# Tuning a minibinder against peptide deformylase

Our target was peptide deformylase from Bacilli: MLLNNLKERGSIMSVLPILTYPNALLTTPTKEVEEITDEIIQLLEDMHDTMIANDGIGIAAPQVSSNLRLALVEIDEESGLFEMINPQIVQSTGETIDVEGCLSFPEVYGTIKRADTIVLRFYDRNGDEFEVEADDYLARAFQHELEHLDGKLFTDKIIQKIKPEDLESYMEANLE

We started from this minibinder: MKVEDMSEEEREERYVRRRVAKARRTGKVWGGRRYDDLSPEEQEEYKEELREEFREAVRRQQH

Backbone model:
């Protein structure tokens, strides 16, 4: 009843439940998308709504109960939204260590080693193939989401857990 | 992946910006009108509706 005014005026947001650890889908490798259907397009839209509602900068389909190889990354307005179907990292170089958090592990943050620079291939919703070179924080976000698609938990790779109250100090010391 | 801690005010403004960007991409607000066809005053009204939506969601989580 209290929600009716916004929804009836056509303000549309389709937020899906986020799976939190422990859940078997979070450790199950995804299936590649073989055909881009209207259902796939709708799932991409719903994943984006879900990411926005939860203040995320990346989300992977297993986190919303799908076993399909789909992920989104949107670290800021300048880089924009990456809708990725069947993404794959084809090159990686360098190493960086920085803090990460995950929507499926509330209140858990930790430092993770990632490649500094990657080359990523994926298809968009129109079936067009892209190859993107990314570095720094964007590359980190891509790697984080692709691990979800491989059924890997970021907590298995944490070097040092960071308490929520210490995040600001850590981020200031690690300005890129 | 999720962002570092932000104040509630910063989260609200980020939410509004991302929702407006999405509305521009889909092209429909308020029963089928395009966001870019709204007057500046109507655009601010829409943004305020989004702010209230965010605040309501925060209140529900704090229950």
């Amino acid at each position: 009843m209290l929600l009716n005014n916004l929804k009836e005026r056509g303000s549309i947001m389709s937020v899906l439940p986020i799976l939190t650890y422990p859940n078997a889908l979070l450790t199950t490798p995804t299936k590649e998308v073989e055909e881009i259907t209207d259902e796939i397009i709708q799932l991409l839209e719903d994943m984006h709504d879900t990411m926005i509602a939860n203040d995320g900068i990346g989300i992977a389909a297993p986190q919303v109960s799908s076993n399909l190889r789909l992920a989104l990354v949107e670290i800021d307005e300048e880089s924009g939204l990456f809708e990725m179907i069947n993404p794959q990292i084809v090159q990686s170089t360098g190493e960086t260590i920085d803090v990460e958090g995950c929507l499926s592990f509330p209140e858990v943050y930790g430092t993770i080693k990632r490649a500094d620079t990657i080359v990523l291939r994926f298809y968009d919703r129109n079936g067009d193939e892209f190859e993107v070179e990314a570095d720094d924080y964007l590359a980190r976000a891509f790697q984080h989401e692709l691990e979800h698609l491989d059924g890997k938990l970021f907590t298995d790779k944490i070097i040092q857990k960071i308490k929520p109250e210490d995040l600001e100090s850590y981020m200031e010391a690690n300005l890129e | 992946m999720k962002v570092e801690d932000m104040s509630e005010e910063e989260r609200e403004e980020r939410y509004v910006r991302r929702r407006v960007a999405k509305a521009r991409r889909t092209g429909k607000v308020w029963g089928g009108r395009r966001y870019d066809d709204l007057s500046p005053e109507e655009q601010e009204e829409y943004k305020e509706e989004l702010r209230e939506e965010f605040r309501e969601a925060v209140r529900r989580q704090q229950h």

Every structure and effect that follows was predicted by a model, and none was measured at the bench.

## The first helix and the N-terminal loop

The first mutant carried R18Y and R19F in the binder's first helix, and the pair strengthened predicted binding. R18 had formed a salt bridge with target E74 and a hydrogen bond to the backbone of G56. The tyrosine gave those up to lie against target H48, D49 and I52, hydrogen-bonding to D49. F19 kept the old contact with target M13 and exchanged I52 for D49. Aromatic rings may have covered this patch better than flexible arginines, though the whole binder also shifted. This mutant became the parent, the design on which we built.

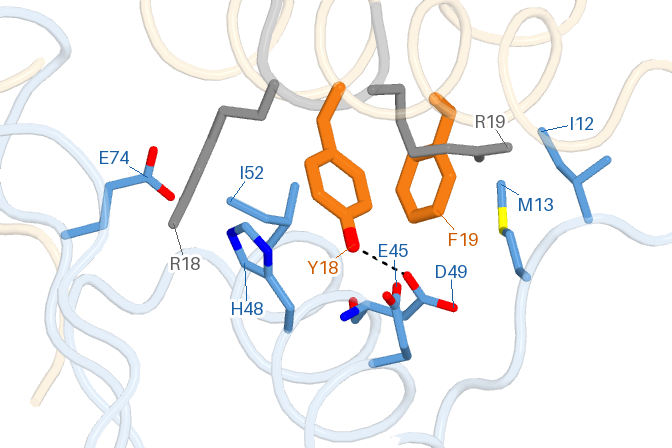
R18Y and R19F, with old side chains in gray, new ones in orange, and target residues including M13, H48, D49 and I52 in blue. Dashes in these pictures mark polar contacts in a single prediction; the text counts only contacts that most of the models share.

Next we modeled E4F with A57Y, and they appeared to enhance binding. In the binder's N-terminal loop, E4 had only grazed the target, whereas F4 settled among its V99, E100, G101, Y109 and L167. On the second helix, A57 had made no lasting contact, but Y57 reached target V15, A53 and N54 and hydrogen-bonded to N54. Either ring could have helped by burying more surface, and both were carried forward.

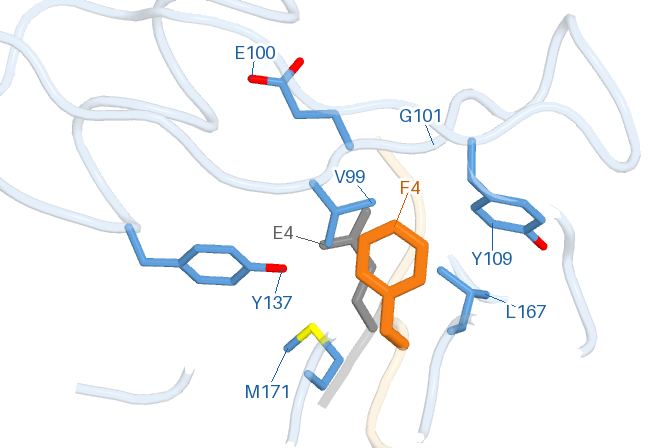
E4F beside target V99, E100, Y109, L167 and M171.

Under A21R, the predicted affinity hardly moved. The arginine, on the first helix, formed a salt bridge with target E77 where alanine had had no steady partner. An exposed ion pair often gains little over contact with water, which may explain the result. We kept the parent.

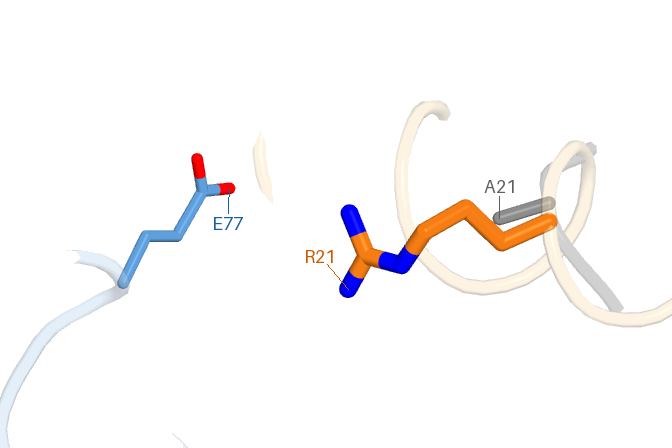
A21R and target E77.

The combination of F19K and Y57W was strongly unfavorable for predicted binding. In the parent, F19 had rested on target M13 and D49, and Y57 had hydrogen-bonded to target N54. Lysine removed a ring, and tryptophan added bulk while losing the hydroxyl. But the mutant could not be placed reliably on the target, so we had no new contacts to explain the drop, and it was discarded.

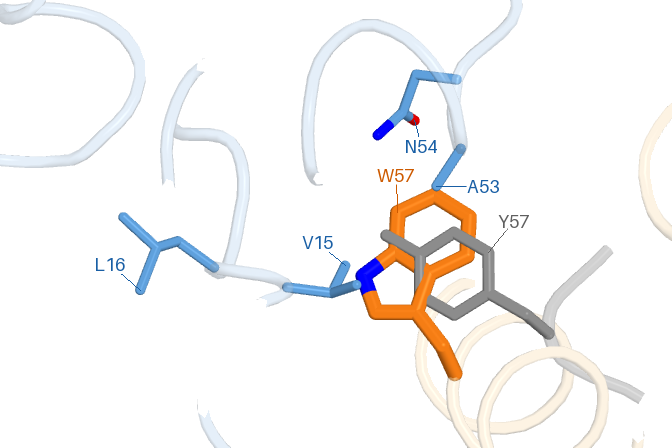
Y57W with target V15, L16, A53 and N54.

## The N-terminal loop and the second helix

K2Y, D5W, A21R and F54Y together were predicted to raise affinity over the parent. Y2 preserved the lysine's backbone hydrogen bond with target G101 and stayed against L103 and Y109. W5 lay on target I57 and Y137, where the aspartate had found no hold. F54 had only brushed target A53, while Y54 hydrogen-bonded to target D55. R21 scarcely reached target E77 and had been neutral alone, so it probably added little. All four mutations entered the parent.

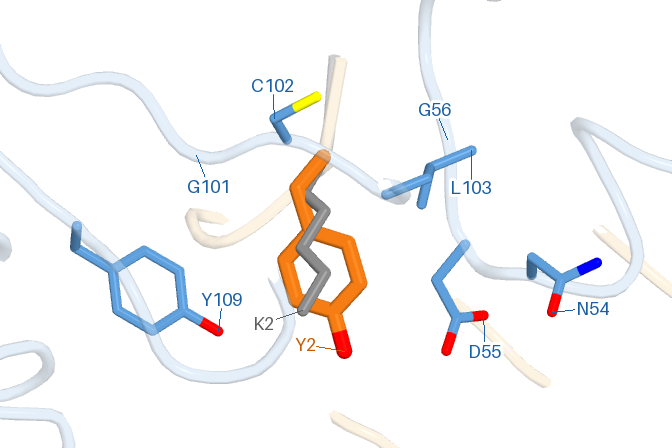
K2Y near target G101, C102, L103 and Y109.

Reverting two of them, with W5D and Y54F, sharply weakened predicted binding. D5 lost the tryptophan's packing on target I57 and Y137, and F54 had no hydroxyl to offer target D55. So at least one of W5 and Y54 seemed to matter a great deal. We could not say which, and both stayed.

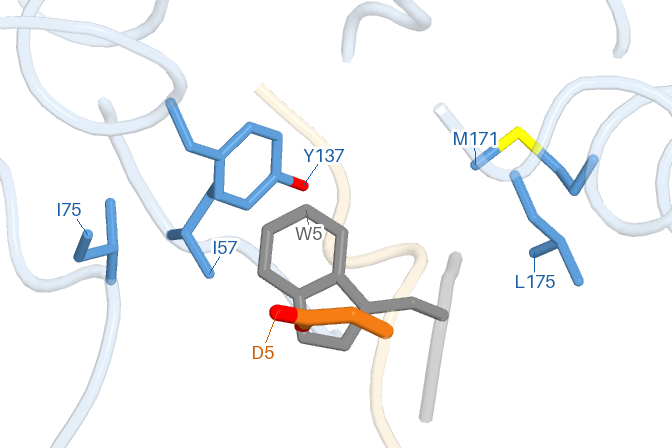
W5D with target I57, I75 and Y137.

We then modeled E53W alone, and it appeared to improve binding. The glutamate, on the second helix, had hydrogen-bonded to target S11. The tryptophan instead spread across target R9, M13, V15 and A53, and binder F19 picked up target I12. This largely nonpolar patch seemed to prefer a broad ring to a carboxylate, and W53 joined the parent.

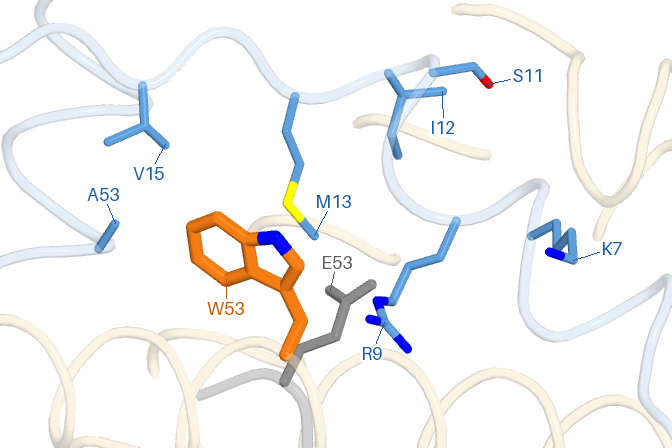
E53W among target R9, S11, M13, V15 and A53.

With M1R, the computed affinity moved downward. M1 had been tucked among target I57, E100, Y137, R140, A141 and H144, its backbone hydrogen-bonded to I57, G58 and E145. The arginine merely skimmed I57. Binder Y2 and V3 also lost their backbone hydrogen bonds, and R11 lost its salt bridge with target D55. The pocket apparently could not accommodate a long, charged side chain, so methionine remained.

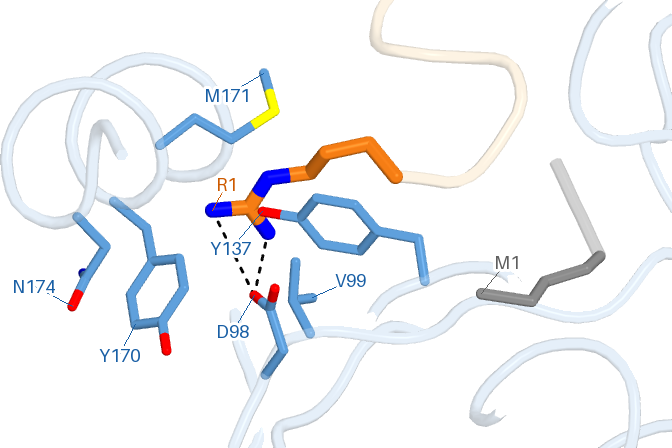
M1R near target V99, Y137 and M171, with the parent laid onto the mutant's pose.

## Side chains along the helices and loops

Y15H with E45D was neutral for predicted binding. On the first helix, Y15 had touched target M13, I52 and A53, and the smaller histidine kept only A53. Binder W30 and G31 gained contacts with target R9, perhaps in compensation. The binder's position 45 had no stable contact before or after. The parent was unchanged.

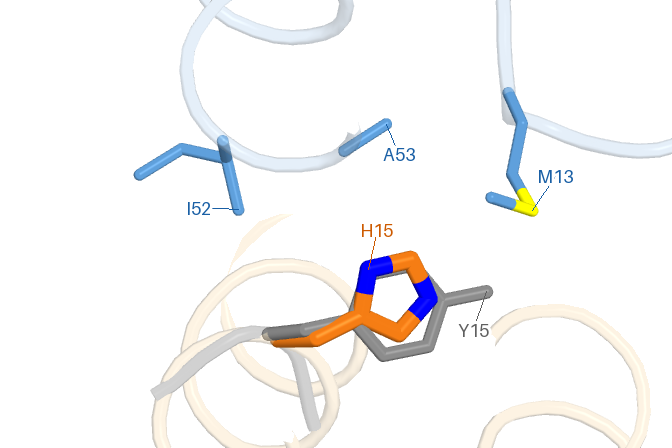
Y15H against target M13, I52 and A53.

Compared with the parent, F4L with E45D was predicted to preserve affinity. Leucine retained the phenylalanine's contacts with target V99, E100, Y109 and M171, losing only L167, while D45 again stayed out of the interface. Position 4 therefore seemed to need hydrophobic bulk more than a ring. With no clear gain, neither mutation was kept.

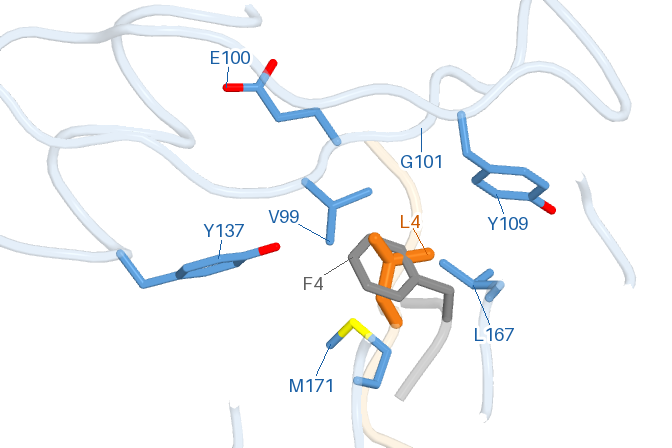
F4L with target V99, Y109, L167 and M171.

F19I and K28W in the binder weakened modeled binding. Isoleucine still met target I12 and M13, but both it and binder K22 lost the packing on target D49. Loop position 28 only brushed target I12, whether as lysine or tryptophan. The shorter, branched side chain at 19 was thus the likelier cause, and we stayed with the parent.

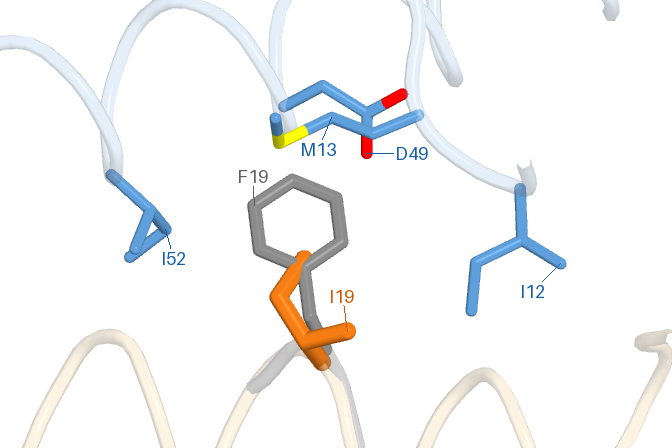
F19I beside target I12, M13, D49 and I52.

When E49A and L50F were modeled in the second helix, they appeared to impair binding. A49 still lay against target R9, and F50 packed against target R9 and M13, where leucine had hardly touched. These contacts did not explain the loss, although removing a negative charge near an arginine could have played a part. Neither mutation went forward.

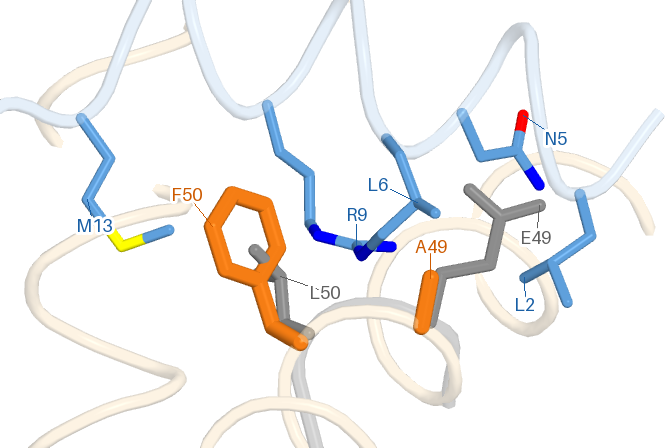
E49A and L50F near target L6, R9 and M13.

Under the reversions Y18R and W53E, predicted affinity fell steeply. R18 looked well connected, with salt bridges to target E45 and D49 and a hydrogen bond to H48. E53 regained its hydrogen bond to target S11 but gave up the tryptophan's packing on R9, V15 and A53. We had already seen tryptophan outperform glutamate there, so R18's share was uncertain. The added polar contacts evidently did not make up for the lost rings, and the parent stood.

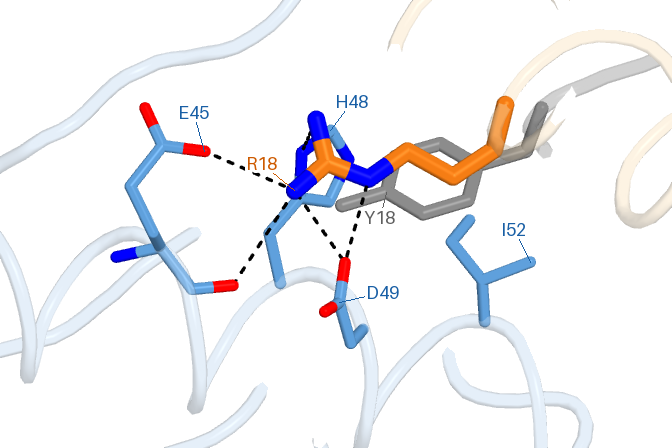
Y18R facing target E45, H48, D49 and I52.

The set Y2K, Y18R, W30F and Y57E was highly unfavorable for computed binding. K2 kept the backbone hydrogen bond with target G101, R18 formed the same salt bridges as before, and F30 just reached target L2. The clearest loss was at E57, which surrendered the tyrosine's hold on target V15 and N54 and only grazed A53. With four simultaneous mutations we could not blame any one, and all were dropped.

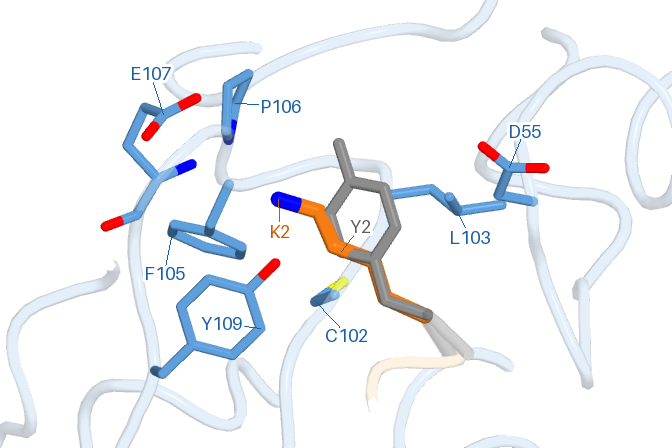
Y2K beside target D55, C102, L103 and Y109.

## The loop's binding site and the target's N-terminal segment

F4K alone was predicted to reduce affinity relative to the parent. The lysine left the patch around target V99, Y109, L167 and M171 and lay against Y137, while binder W5 lost its place on target I57 and Y137. Taken with glutamate, phenylalanine and leucine at this position, that suggested a preference for nonpolar side chains over either charge. F4 was retained.

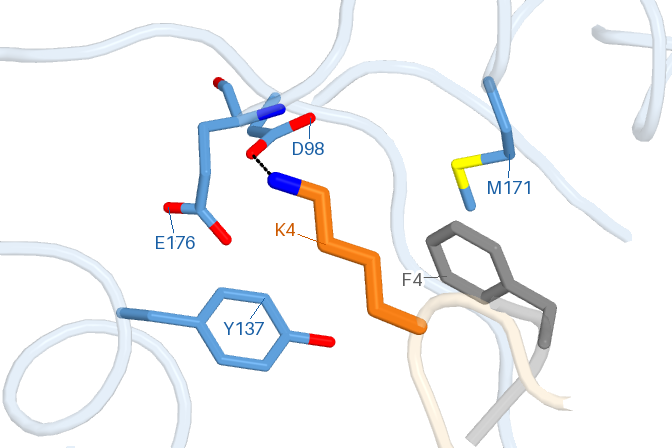
F4K near target D98, Y137 and M171, with the parent laid onto the mutant's pose.

Y2R together with A23E weakened predicted binding. Arginine kept the backbone hydrogen bond with target G101 but traded the tyrosine's contact with D55 for Y109, and binder F4 lost target E100. On the first helix, E23 gave up alanine's faint contact with target I12. These small changes offered no clear explanation, and the mutant was set aside.

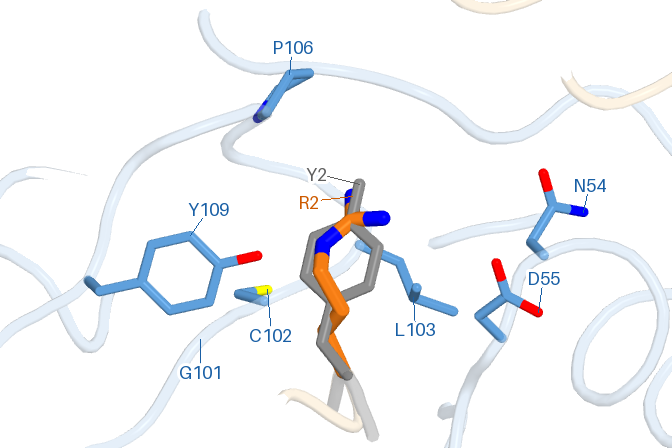
Y2R among target D55, G101, L103 and Y109.

We modeled E49R with Y57H, and binding appeared to suffer. E49 had rested against target R9, and Y57 against target V15, A53 and N54, but neither replacement held a steady contact. Binder Y15 and W53 also lost target M13. Like charges may have pushed R49 away from R9, and histidine may have been too short to stand in for tyrosine. We kept the parent.

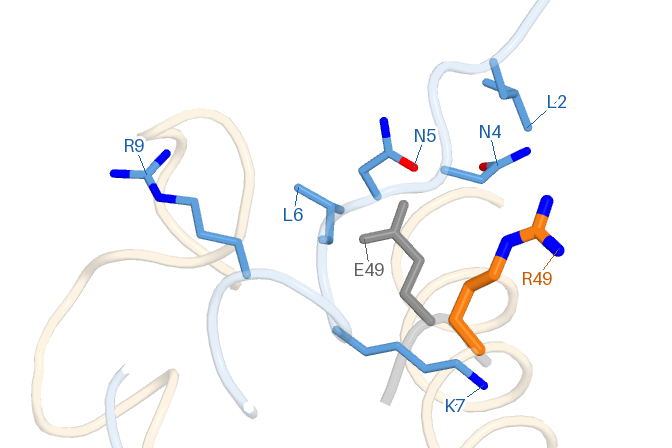
E49R near target L6, K7 and R9.

With L50V and E52D, the expected affinity went down. Valine lost leucine's light touch on target M13, and the binder's position 52 had no stable contact in either form. Elsewhere, binder Y15 lost target M13, and F19 lost target I12. Shortening these second-helix side chains may have altered how the helices sat together, though the direct contacts told us little. Neither mutation was adopted.

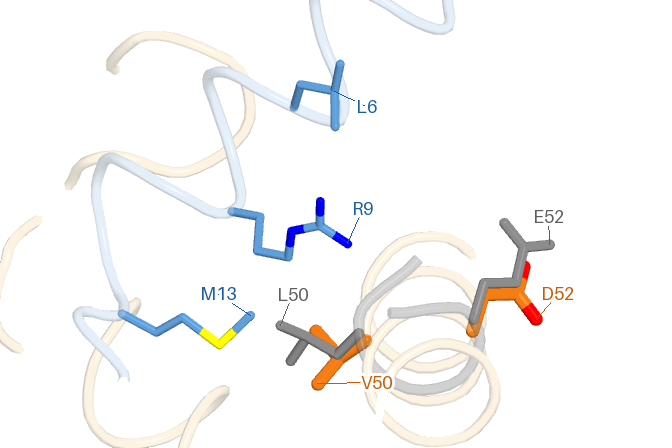
L50V and E52D with target L6, R9 and M13.

## The whole interface

The best design was the parent established by E53W, which was predicted to bind far better than the starting minibinder. It carried K2Y, E4F, D5W, R18Y, R19F, A21R, E53W, F54Y and A57Y.

Its sequence was: MYVFWMSEEEREERYVRYFVRKARRTGKVWGGRRYDDLSPEEQEEYKEELREWYREYVRRQQH

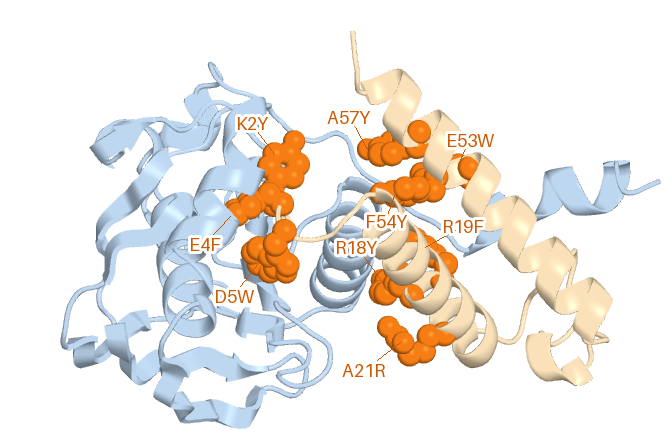
The final complex, with the target in pale blue, the binder in pale orange, and side chains that differ from the start as orange spheres.

So what did this target want? At the binder's N-terminus, the predictions favored methionine at position 1, in the pocket around target I57 and H144, with backbone hydrogen bonds securing positions 1 to 3. They favored phenylalanine or leucine at 4. Tyrosine at 2 and tryptophan at 5 also belonged to the preferred loop, though neither was tested alone.

Along the helices, the predictions favored aromatic side chains: Y18 and F19 around target D49, W53 over target M13 and V15, and Y54 and Y57 hydrogen-bonded to target D55 and N54, respectively. Of these, only W53 was isolated by a single mutation. Around them, binder R11, R17, K22 and R25 paired with acidic target residues, while positions 15, 21 and 45 tolerated the changes tried.

The predictions argued against arginine at binder position 1 and lysine at 4, and, less directly, against replacing E49 or L50. Above all, they disfavored trading well-packed rings for charged side chains, even when the trade brought new salt bridges.